# Mutating a nanobody against an XRE family transcriptional regulator

The target is an XRE family transcriptional regulator, or possibly one domain of it. The site is a largely helical surface with adjoining loops.

Target sequence: MQKLTKKQKLRKQELKPKTKLRKERKKHELTTVFMADLIGLKDRRQYEQKESGKAPFHDYEISIISNYFHKTESELFF

Starting nanobody: QVQLVESGGGLVQVGGSLRLSCVVSGSISSNAALGWYRQAPGKRREMVADILGGGLTAYAGSVKGRFTISRDNAKKTSYLQMNNVKPEDTGVYYCRLVTVKSYWGQGTQVTVSS

Computed backbone of the complex, before any changes:
Amino acid sequence: MQKLTKKQKLRKQELKPKTKLRKERKKHELTTVFMADLIGLKDRRQYEQKESGKAPFHDYEISIISNYFHKTESELFF
Amino acid sequence: QVQLVESGGGLVQVGGSLRLSCVVSGSISSNAALGWYRQAPGKRREMVADILGGGLTAYAGSVKGRFTISRDNAKKTSYLQMNNVKPEDTGVYYCRLVTVKSYWGQGTQVTVSS
């Protein structure tokens, strides 16, 4: 079993499901298709990967979502 | 550098219709989300409707079926068609542009009279 690089360890440790974001999205009854459109993704599955912690959000995506919900980045992503 | 200017507010009778416009000026992507919020006296500003760059929309429950948001990307304009208005629709209506920053217009007054 190969040893994880520092990058792989940090990603595994810090790239987690965004449960606060999912809760906020569902509170507003928004689909993942809506969220993908909001941040300029072509496919709802790209958004779903990010919300589930399988892919990272880019800094501008975090900013747009935080502004949309009127919540801090900490309240939604951290 | 980015400015939002609302227009079309005014006095409207219960059950009537009114159309609000928001013109966005400045260097901004036509793909940014546009929205309408409203604030009644003594209340918090609340979301009314959003329209995304791809055309998807979201509405507050209190306005579903009565209000329609649309956009004309060539004119950098968002529209809010208000039909079958009720007294509770009275308030200042604000246009919003959502990017990595949030931009607001100055607001336009809508007053629903019986």

All structures and outcomes here are computed, and none has been checked by experiment. Numbering is sequential along each chain and follows no antibody scheme.

Initially, the binder's CDR2 covers target Val33, Phe34, Asp37 and Leu38, while CDR3 meets target Tyr60, Ser63, Asn67, Tyr68 and His70. Each mutant is built on, and compared with, the best design so far, called the template.

## Mutant 1: Val98Tyr

With Val98Tyr, the nanobody is predicted to be a far looser binder than the template. In CDR3, Val98 rests against target Asn67 and Tyr68. Tyrosine may be too large there, though the mutant yields no reliable pose to inspect.

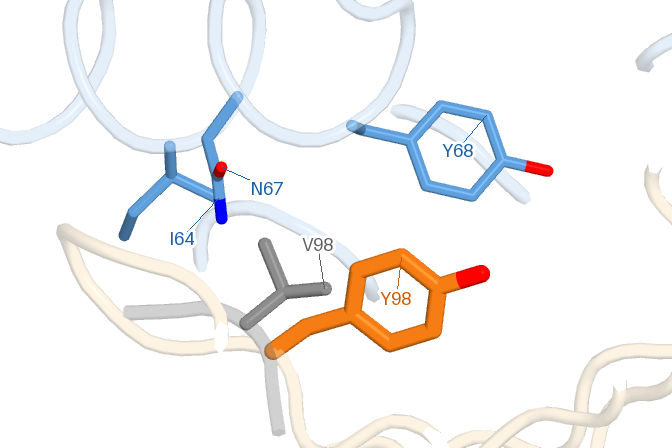
Val98Tyr beside target Ile64, Asn67 and Tyr68, with the old side chain gray, the new one orange and target residues blue. Dashes in these pictures mark polar contacts in a single prediction; a bond that most other predictions lack is treated as absent in the text.

## Mutant 2: Gly55Tyr/Leu56Ile/Thr57Gln

The model estimates that Gly55Tyr/Leu56Ile/Thr57Gln diminishes binding. In CDR2, Ile56 keeps leucine's partners, and positions 55 and 57 still only graze the target. Binder Lys64 gains a salt bridge to target Glu29, while binder Tyr37 loses target His70. No single mutation can be blamed.

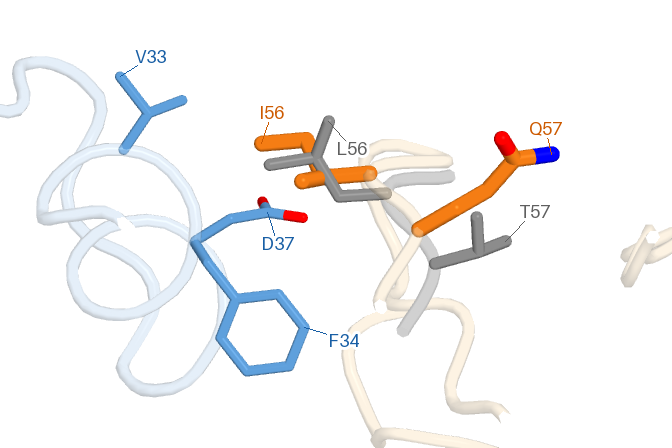
Leu56Ile/Thr57Gln with target Val33, Phe34 and Asp37.

## Mutant 3: Gly53Ala/Lys101Tyr

The Gly53Ala/Lys101Tyr mutant is expected to bind more avidly, and it becomes the template. The contacts do not explain why. Ala53 in CDR2 has no steady partner, Tyr101 in CDR3 only brushes target Asn67, and binder Gly54 loses its backbone hydrogen bond to target Asp37.

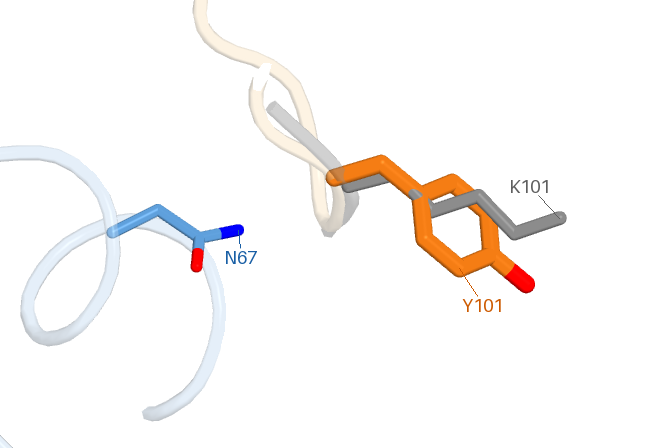
Lys101Tyr with target Asn67.

## Mutant 4: Leu52Ala

In the prediction, Leu52Ala makes the binder less sticky. Leucine at this CDR2 position touches target Phe34, Asp37 and Leu38, whereas alanine reaches only Asp37. The lost hydrophobic packing probably outweighs the hydrogen bond that binder Gly54 recovers.

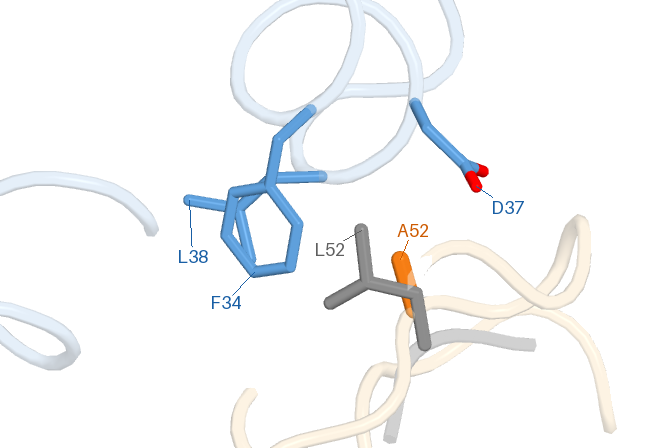
Leu52Ala with target Phe34, Asp37 and Leu38.

## Mutant 5: Leu52Ala/Gly54Phe

If Leu52Ala/Gly54Phe is adopted, the target is predicted to be held more weakly. The new CDR2 ring lies against target Asp37, Gly40 and Lys42, and the backbone of binder residues 53 to 56 hydrogen-bonds to Asp37. These gains apparently fail to offset the loss of binder Leu52 here.

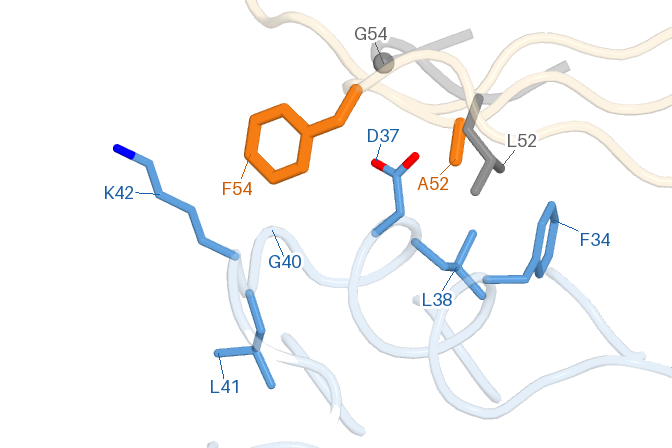
Leu52Ala/Gly54Phe with target Phe34, Asp37, Leu38, Gly40, Leu41 and Lys42.

## Mutant 6: Gly54Phe/Leu56Ala

Compared with the template, Gly54Phe/Leu56Ala produces about equivalent computed binding. Binder Phe54 covers the target loop from Gly40 to Lys42, and the same backbone bonds to target Asp37 form. However, the shortened residue 56 lets go of target Val33, so gains and losses may cancel.

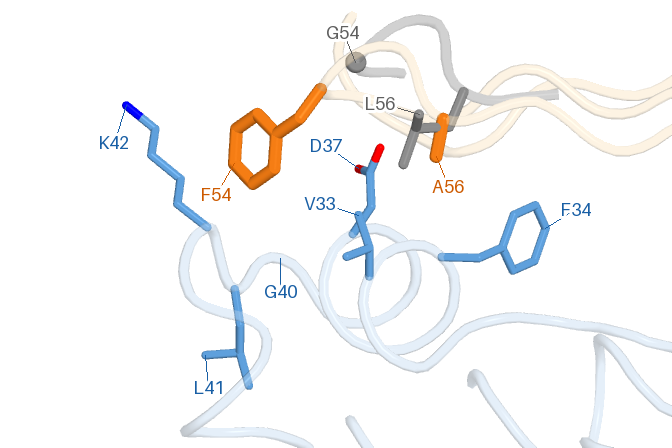
Gly54Phe/Leu56Ala with target Val33, Phe34, Asp37 and Gly40 to Lys42.

## Mutant 7: Ala33Leu/Gly54Phe/Leu56Ala

Ala33Leu/Gly54Phe/Leu56Ala gives a binder predicted to be looser than the template. It differs from mutant 6 only by Leu33 in CDR1, which adds packing against target Leu38 and Tyr68. Binder Leu52 already touches Leu38, so the two binder leucines may crowd each other.

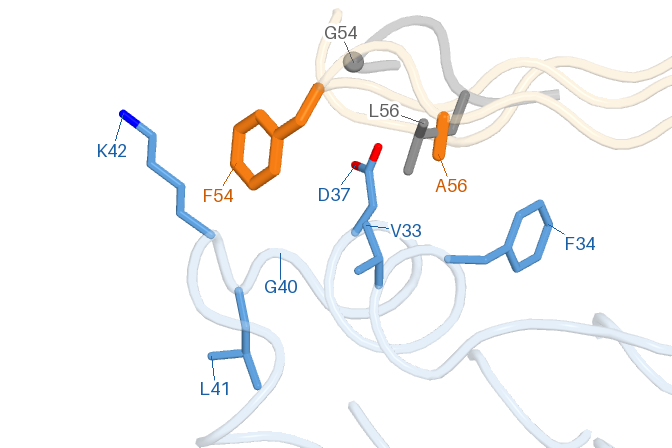
Gly54Phe/Leu56Ala in this mutant, with target Val33, Phe34, Asp37 and Gly40 to Lys42.

## Mutant 8: Gly54Phe/Leu56Ala/Ser102Glu

By the model's estimate, Gly54Phe/Leu56Ala/Ser102Glu leaves binding essentially unchanged. CDR2 sits much as in mutant 6. In CDR3, the longer Glu102 leans on target Asn67 and hydrogen-bonds to target His70, with no evident benefit.

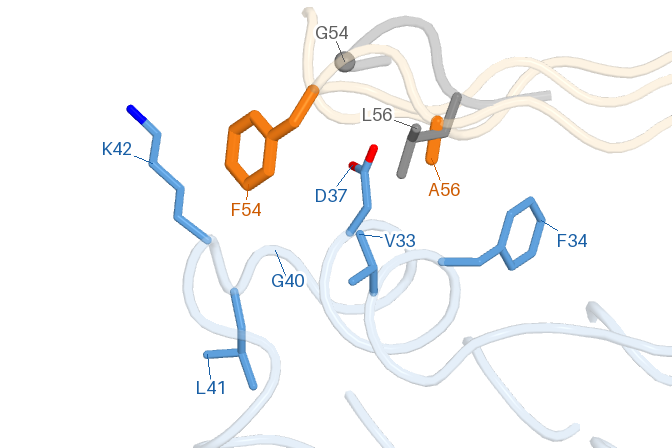
Gly54Phe/Leu56Ala near target Val33, Phe34, Asp37 and Gly40 to Lys42.

## Mutant 9: Ala33Leu/Leu52Ala

The Ala33Leu/Leu52Ala mutant is expected to bind much as the template does. Binder Leu33 now reaches target Phe34, Leu38 and Tyr68, plausibly replacing the packing that Leu52 supplied. Together with mutant 7, this suggests that the patch has room for one leucine from either position.

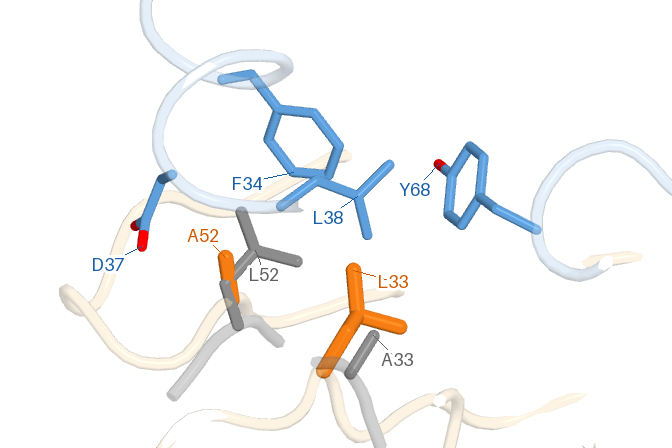
Ala33Leu/Leu52Ala with target Phe34, Asp37, Leu38 and Tyr68.

## Mutant 10: Leu52Ala/Gly54Phe/Leu56Ala

As modelled, Leu52Ala/Gly54Phe/Leu56Ala renders the binder stickier, and all three mutations join the template. Binder Phe54 covers target Gly40 to Lys42, the CDR2 backbone bonds to target Asp37, and binder Ala56 reaches target Val33 as well as Phe34. Binder Tyr37 loses target His70, and binder Val100 loses its bond to target Asn67.

Keeping either leucine, as in mutants 5 and 6, gives no gain. Trimming both probably lets CDR2 settle against the helix, which would explain why Leu52Ala hurts alone yet helps here.

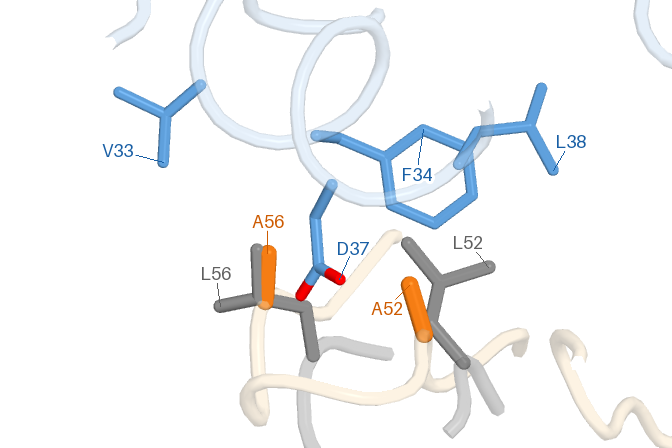
Leu52Ala/Leu56Ala with target Val33, Phe34, Asp37 and Leu38.

## Mutant 11: Ala52Tyr/Ala58Ile

With Ala52Tyr/Ala58Ile in place, the predicted hold on the target is far weaker. These CDR2 alanines sit against target Asp37 and Phe34, respectively. Added bulk may prevent that close approach, but no trustworthy pose emerges and neither mutation is isolated.

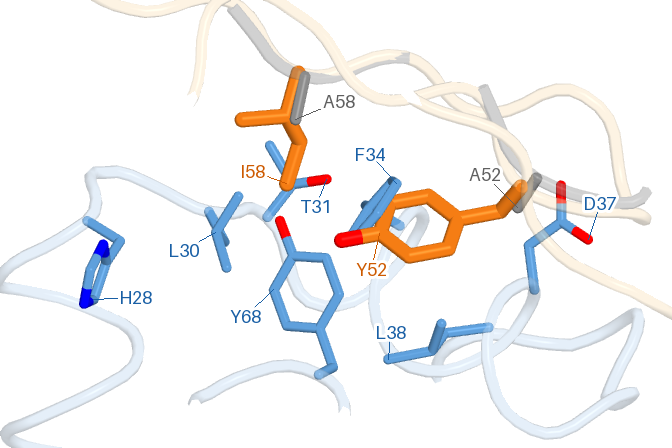
Ala52Tyr/Ala58Ile laid onto the template's pose, near target residues including Leu30, Phe34, Asp37 and Leu38.

## Mutant 12: Ala53Gly

Relative to the template, Ala53Gly produces tighter predicted binding, and this reversion is carried forward. Residue 53 keeps its backbone bond to target Asp37, so the contacts offer no explanation. Glycine may simply adopt the remodelled CDR2 turn with less strain.

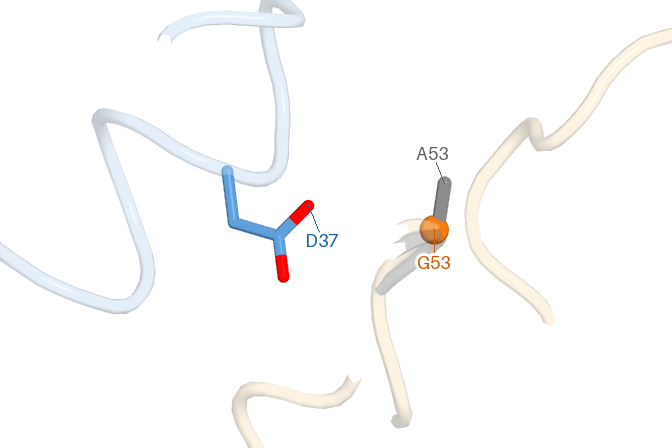
Ala53Gly with target Asp37.

## Mutant 13: Asp50Ser

Asp50Ser yields a binder computed to be about as tight as the template, and is not kept. Either CDR2 residue touches target Phe34 and Tyr68 and hydrogen-bonds to the latter, which suggests that the negative charge is dispensable.

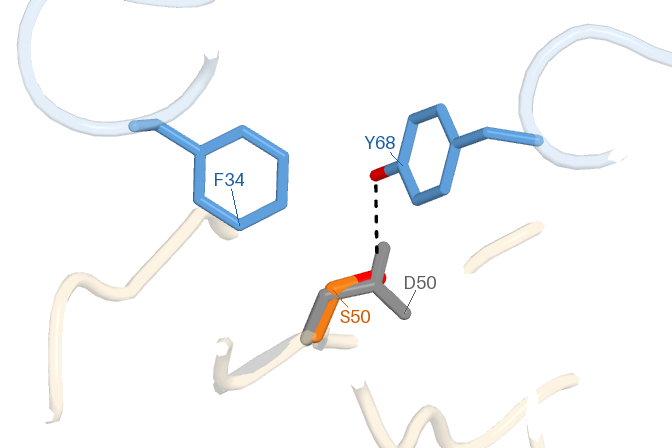
Asp50Ser with target Phe34 and Tyr68.

## Mutant 14: Thr99Asp

The model finds that Thr99Asp makes little difference to binding. This CDR3 residue bonds to target Asn67 through its backbone, which either side chain allows. Nearby, binder Val100 gains a bond to Asn67 while binder Tyr101 and Ser102 lose theirs.

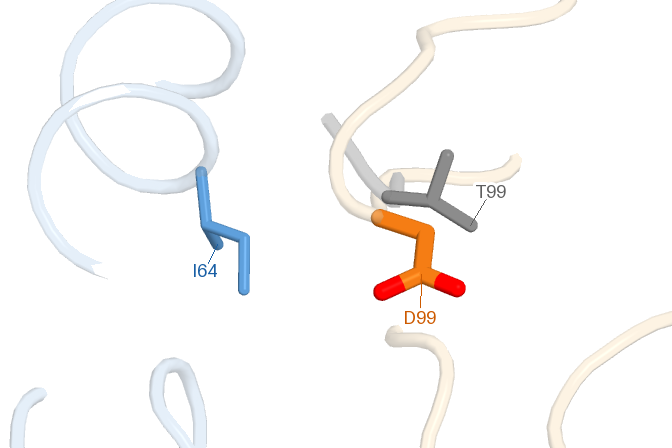
Thr99Asp with target Ile64.

## Mutant 15: Ala58Met

The Ala58Met mutant is expected to bind less avidly than the template. Methionine keeps target Phe34 and adds target Leu30, but binder Ala56 loses target Val33. The longer side chain may lever CDR2 away from the helix.

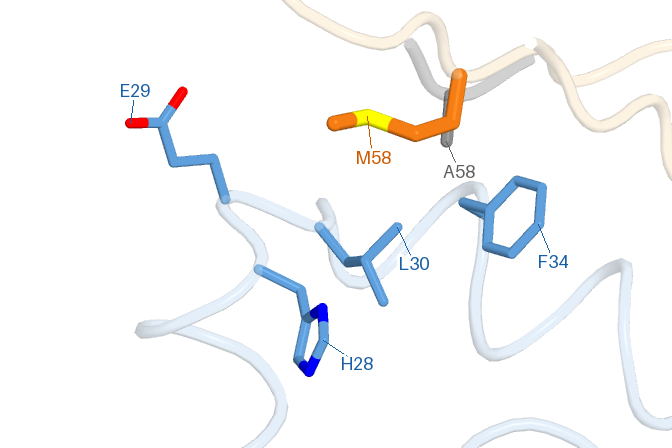
Ala58Met with target His28, Glu29, Leu30 and Phe34.

## Mutant 16: Phe54Val/Ala56Ser/Ser102Lys

Phe54Val/Ala56Ser/Ser102Lys leaves the binder less sticky in the prediction. Binder Val54 falls short of target Gly40 to Lys42, binder Ser56 trades target Val33 for another bond to Asp37, and binder Lys102 bonds to target His70. Lost packing is a likely cause, though the three effects cannot be separated.

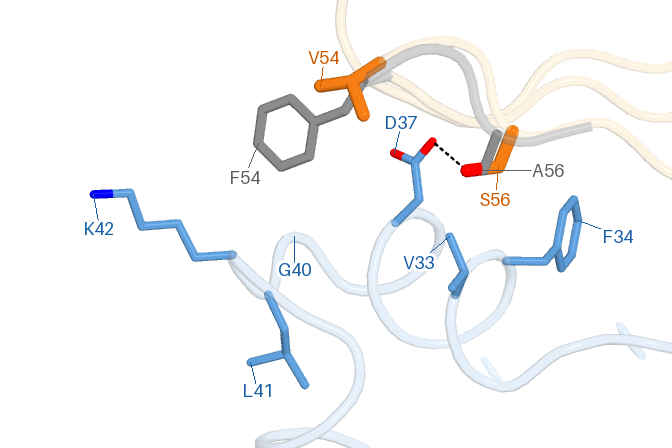
Phe54Val/Ala56Ser with target Val33, Phe34, Asp37 and Gly40 to Lys42.

## Mutant 17: Ala52Tyr/Arg96Ser/Ser102Gln

Should Ala52Tyr/Arg96Ser/Ser102Gln be adopted, the expected grip is far weaker. No dependable pose is found. In the template's CDR3, Arg96 hydrogen-bonds to target Asn67, Tyr68 and His70, a span serine is unlikely to match. Binder Tyr52, shared with mutant 11, could also be responsible.

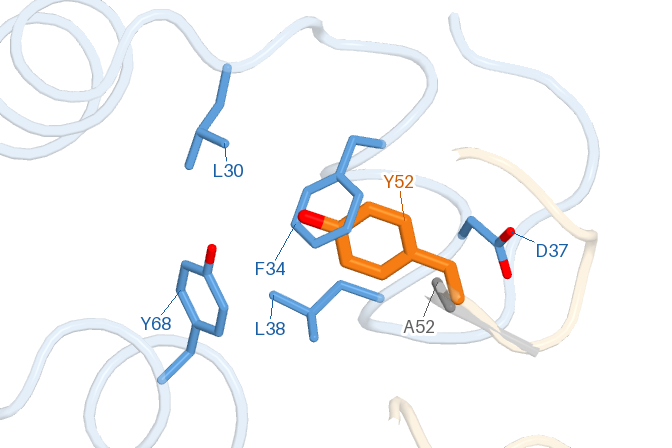
Ala52Tyr laid onto the template's pose, with target Leu30, Phe34, Asp37, Leu38 and Tyr68.

## Mutant 18: Asp50Gln/Phe54Leu

Against the template, Asp50Gln/Phe54Leu produces far looser computed binding. The binder cannot be placed with confidence, so any explanation is tentative. Glutamine may be too long beside target Phe34 and Tyr68, or leucine may cover the target loop less well than a flat ring.

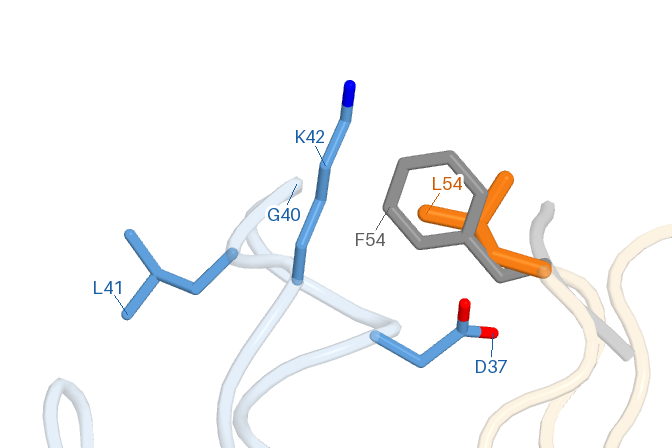
Phe54Leu with target Asp37, Gly40, Leu41 and Lys42.

## Mutant 19: Tyr101Glu

With Tyr101Glu, the binder is predicted to be about as tight as the template, which stays unchanged. Both residues bond to target Asn67 through the backbone, so the side chain seems to matter little here.

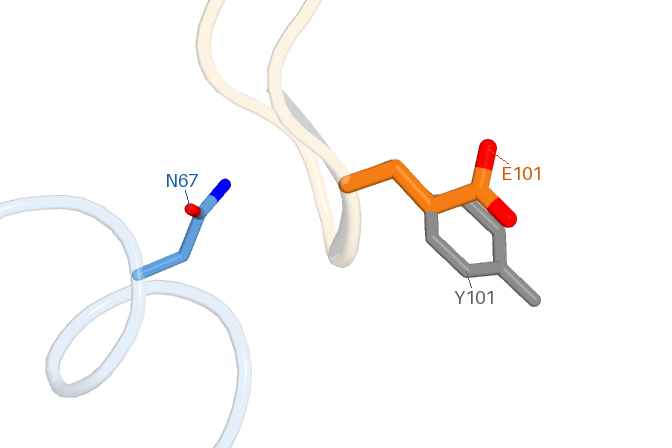
Tyr101Glu with target Asn67.

## The final design and what the target wants

The best design is mutant 12, which carries Leu52Ala/Gly54Phe/Leu56Ala/Lys101Tyr relative to the start. It is predicted to bind far better than the starting nanobody, with a confidently modelled interface.

Final sequence: QVQLVESGGGLVQVGGSLRLSCVVSGSISSNAALGWYRQAPGKRREMVADIAGFGATAYAGSVKGRFTISRDNAKKTSYLQMNNVKPEDTGVYYCRLVTVYSYWGQGTQVTVSS

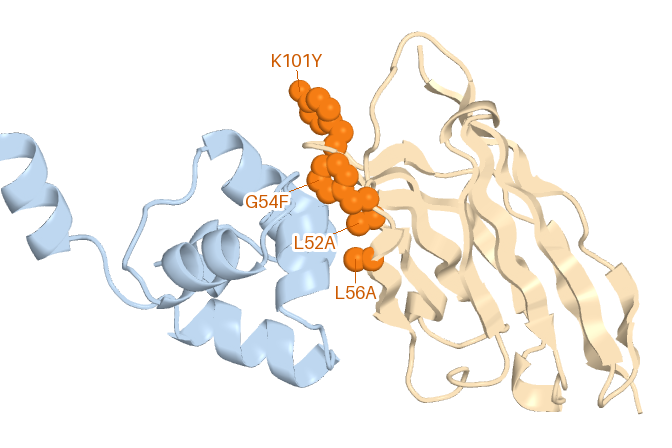
The final complex, with the target pale blue, the binder pale orange and side chains that differ from the start as orange spheres.

The predictions favor a CDR2 whose backbone, from residues 53 to 56, hydrogen-bonds to target Asp37, with a phenylalanine at 54 lying over target Gly40 to Lys42. That arrangement does best with small side chains around it: alanine at both 52 and 56, glycine at 53 and alanine at 58. Binder position 50 suits a short polar residue, aspartate or serine, that can bond to target Tyr68.

In CDR3, they favor keeping Arg96 and a compact Val98 against the target's Asn67, Tyr68 and His70 patch, although Arg96 is never mutated alone. Binder positions 99 and 101 act through the backbone and tolerate acidic side chains.

The changes to avoid are tyrosine at binder position 98 and, probably, at 52, along with extra bulk at 58 and leucines at both 33 and 52. Replacing binder Phe54 with an aliphatic residue also looks risky, though it is tested only alongside other mutations. Added contacts often bring no predicted gain on this surface, so neighboring mutations are best judged together.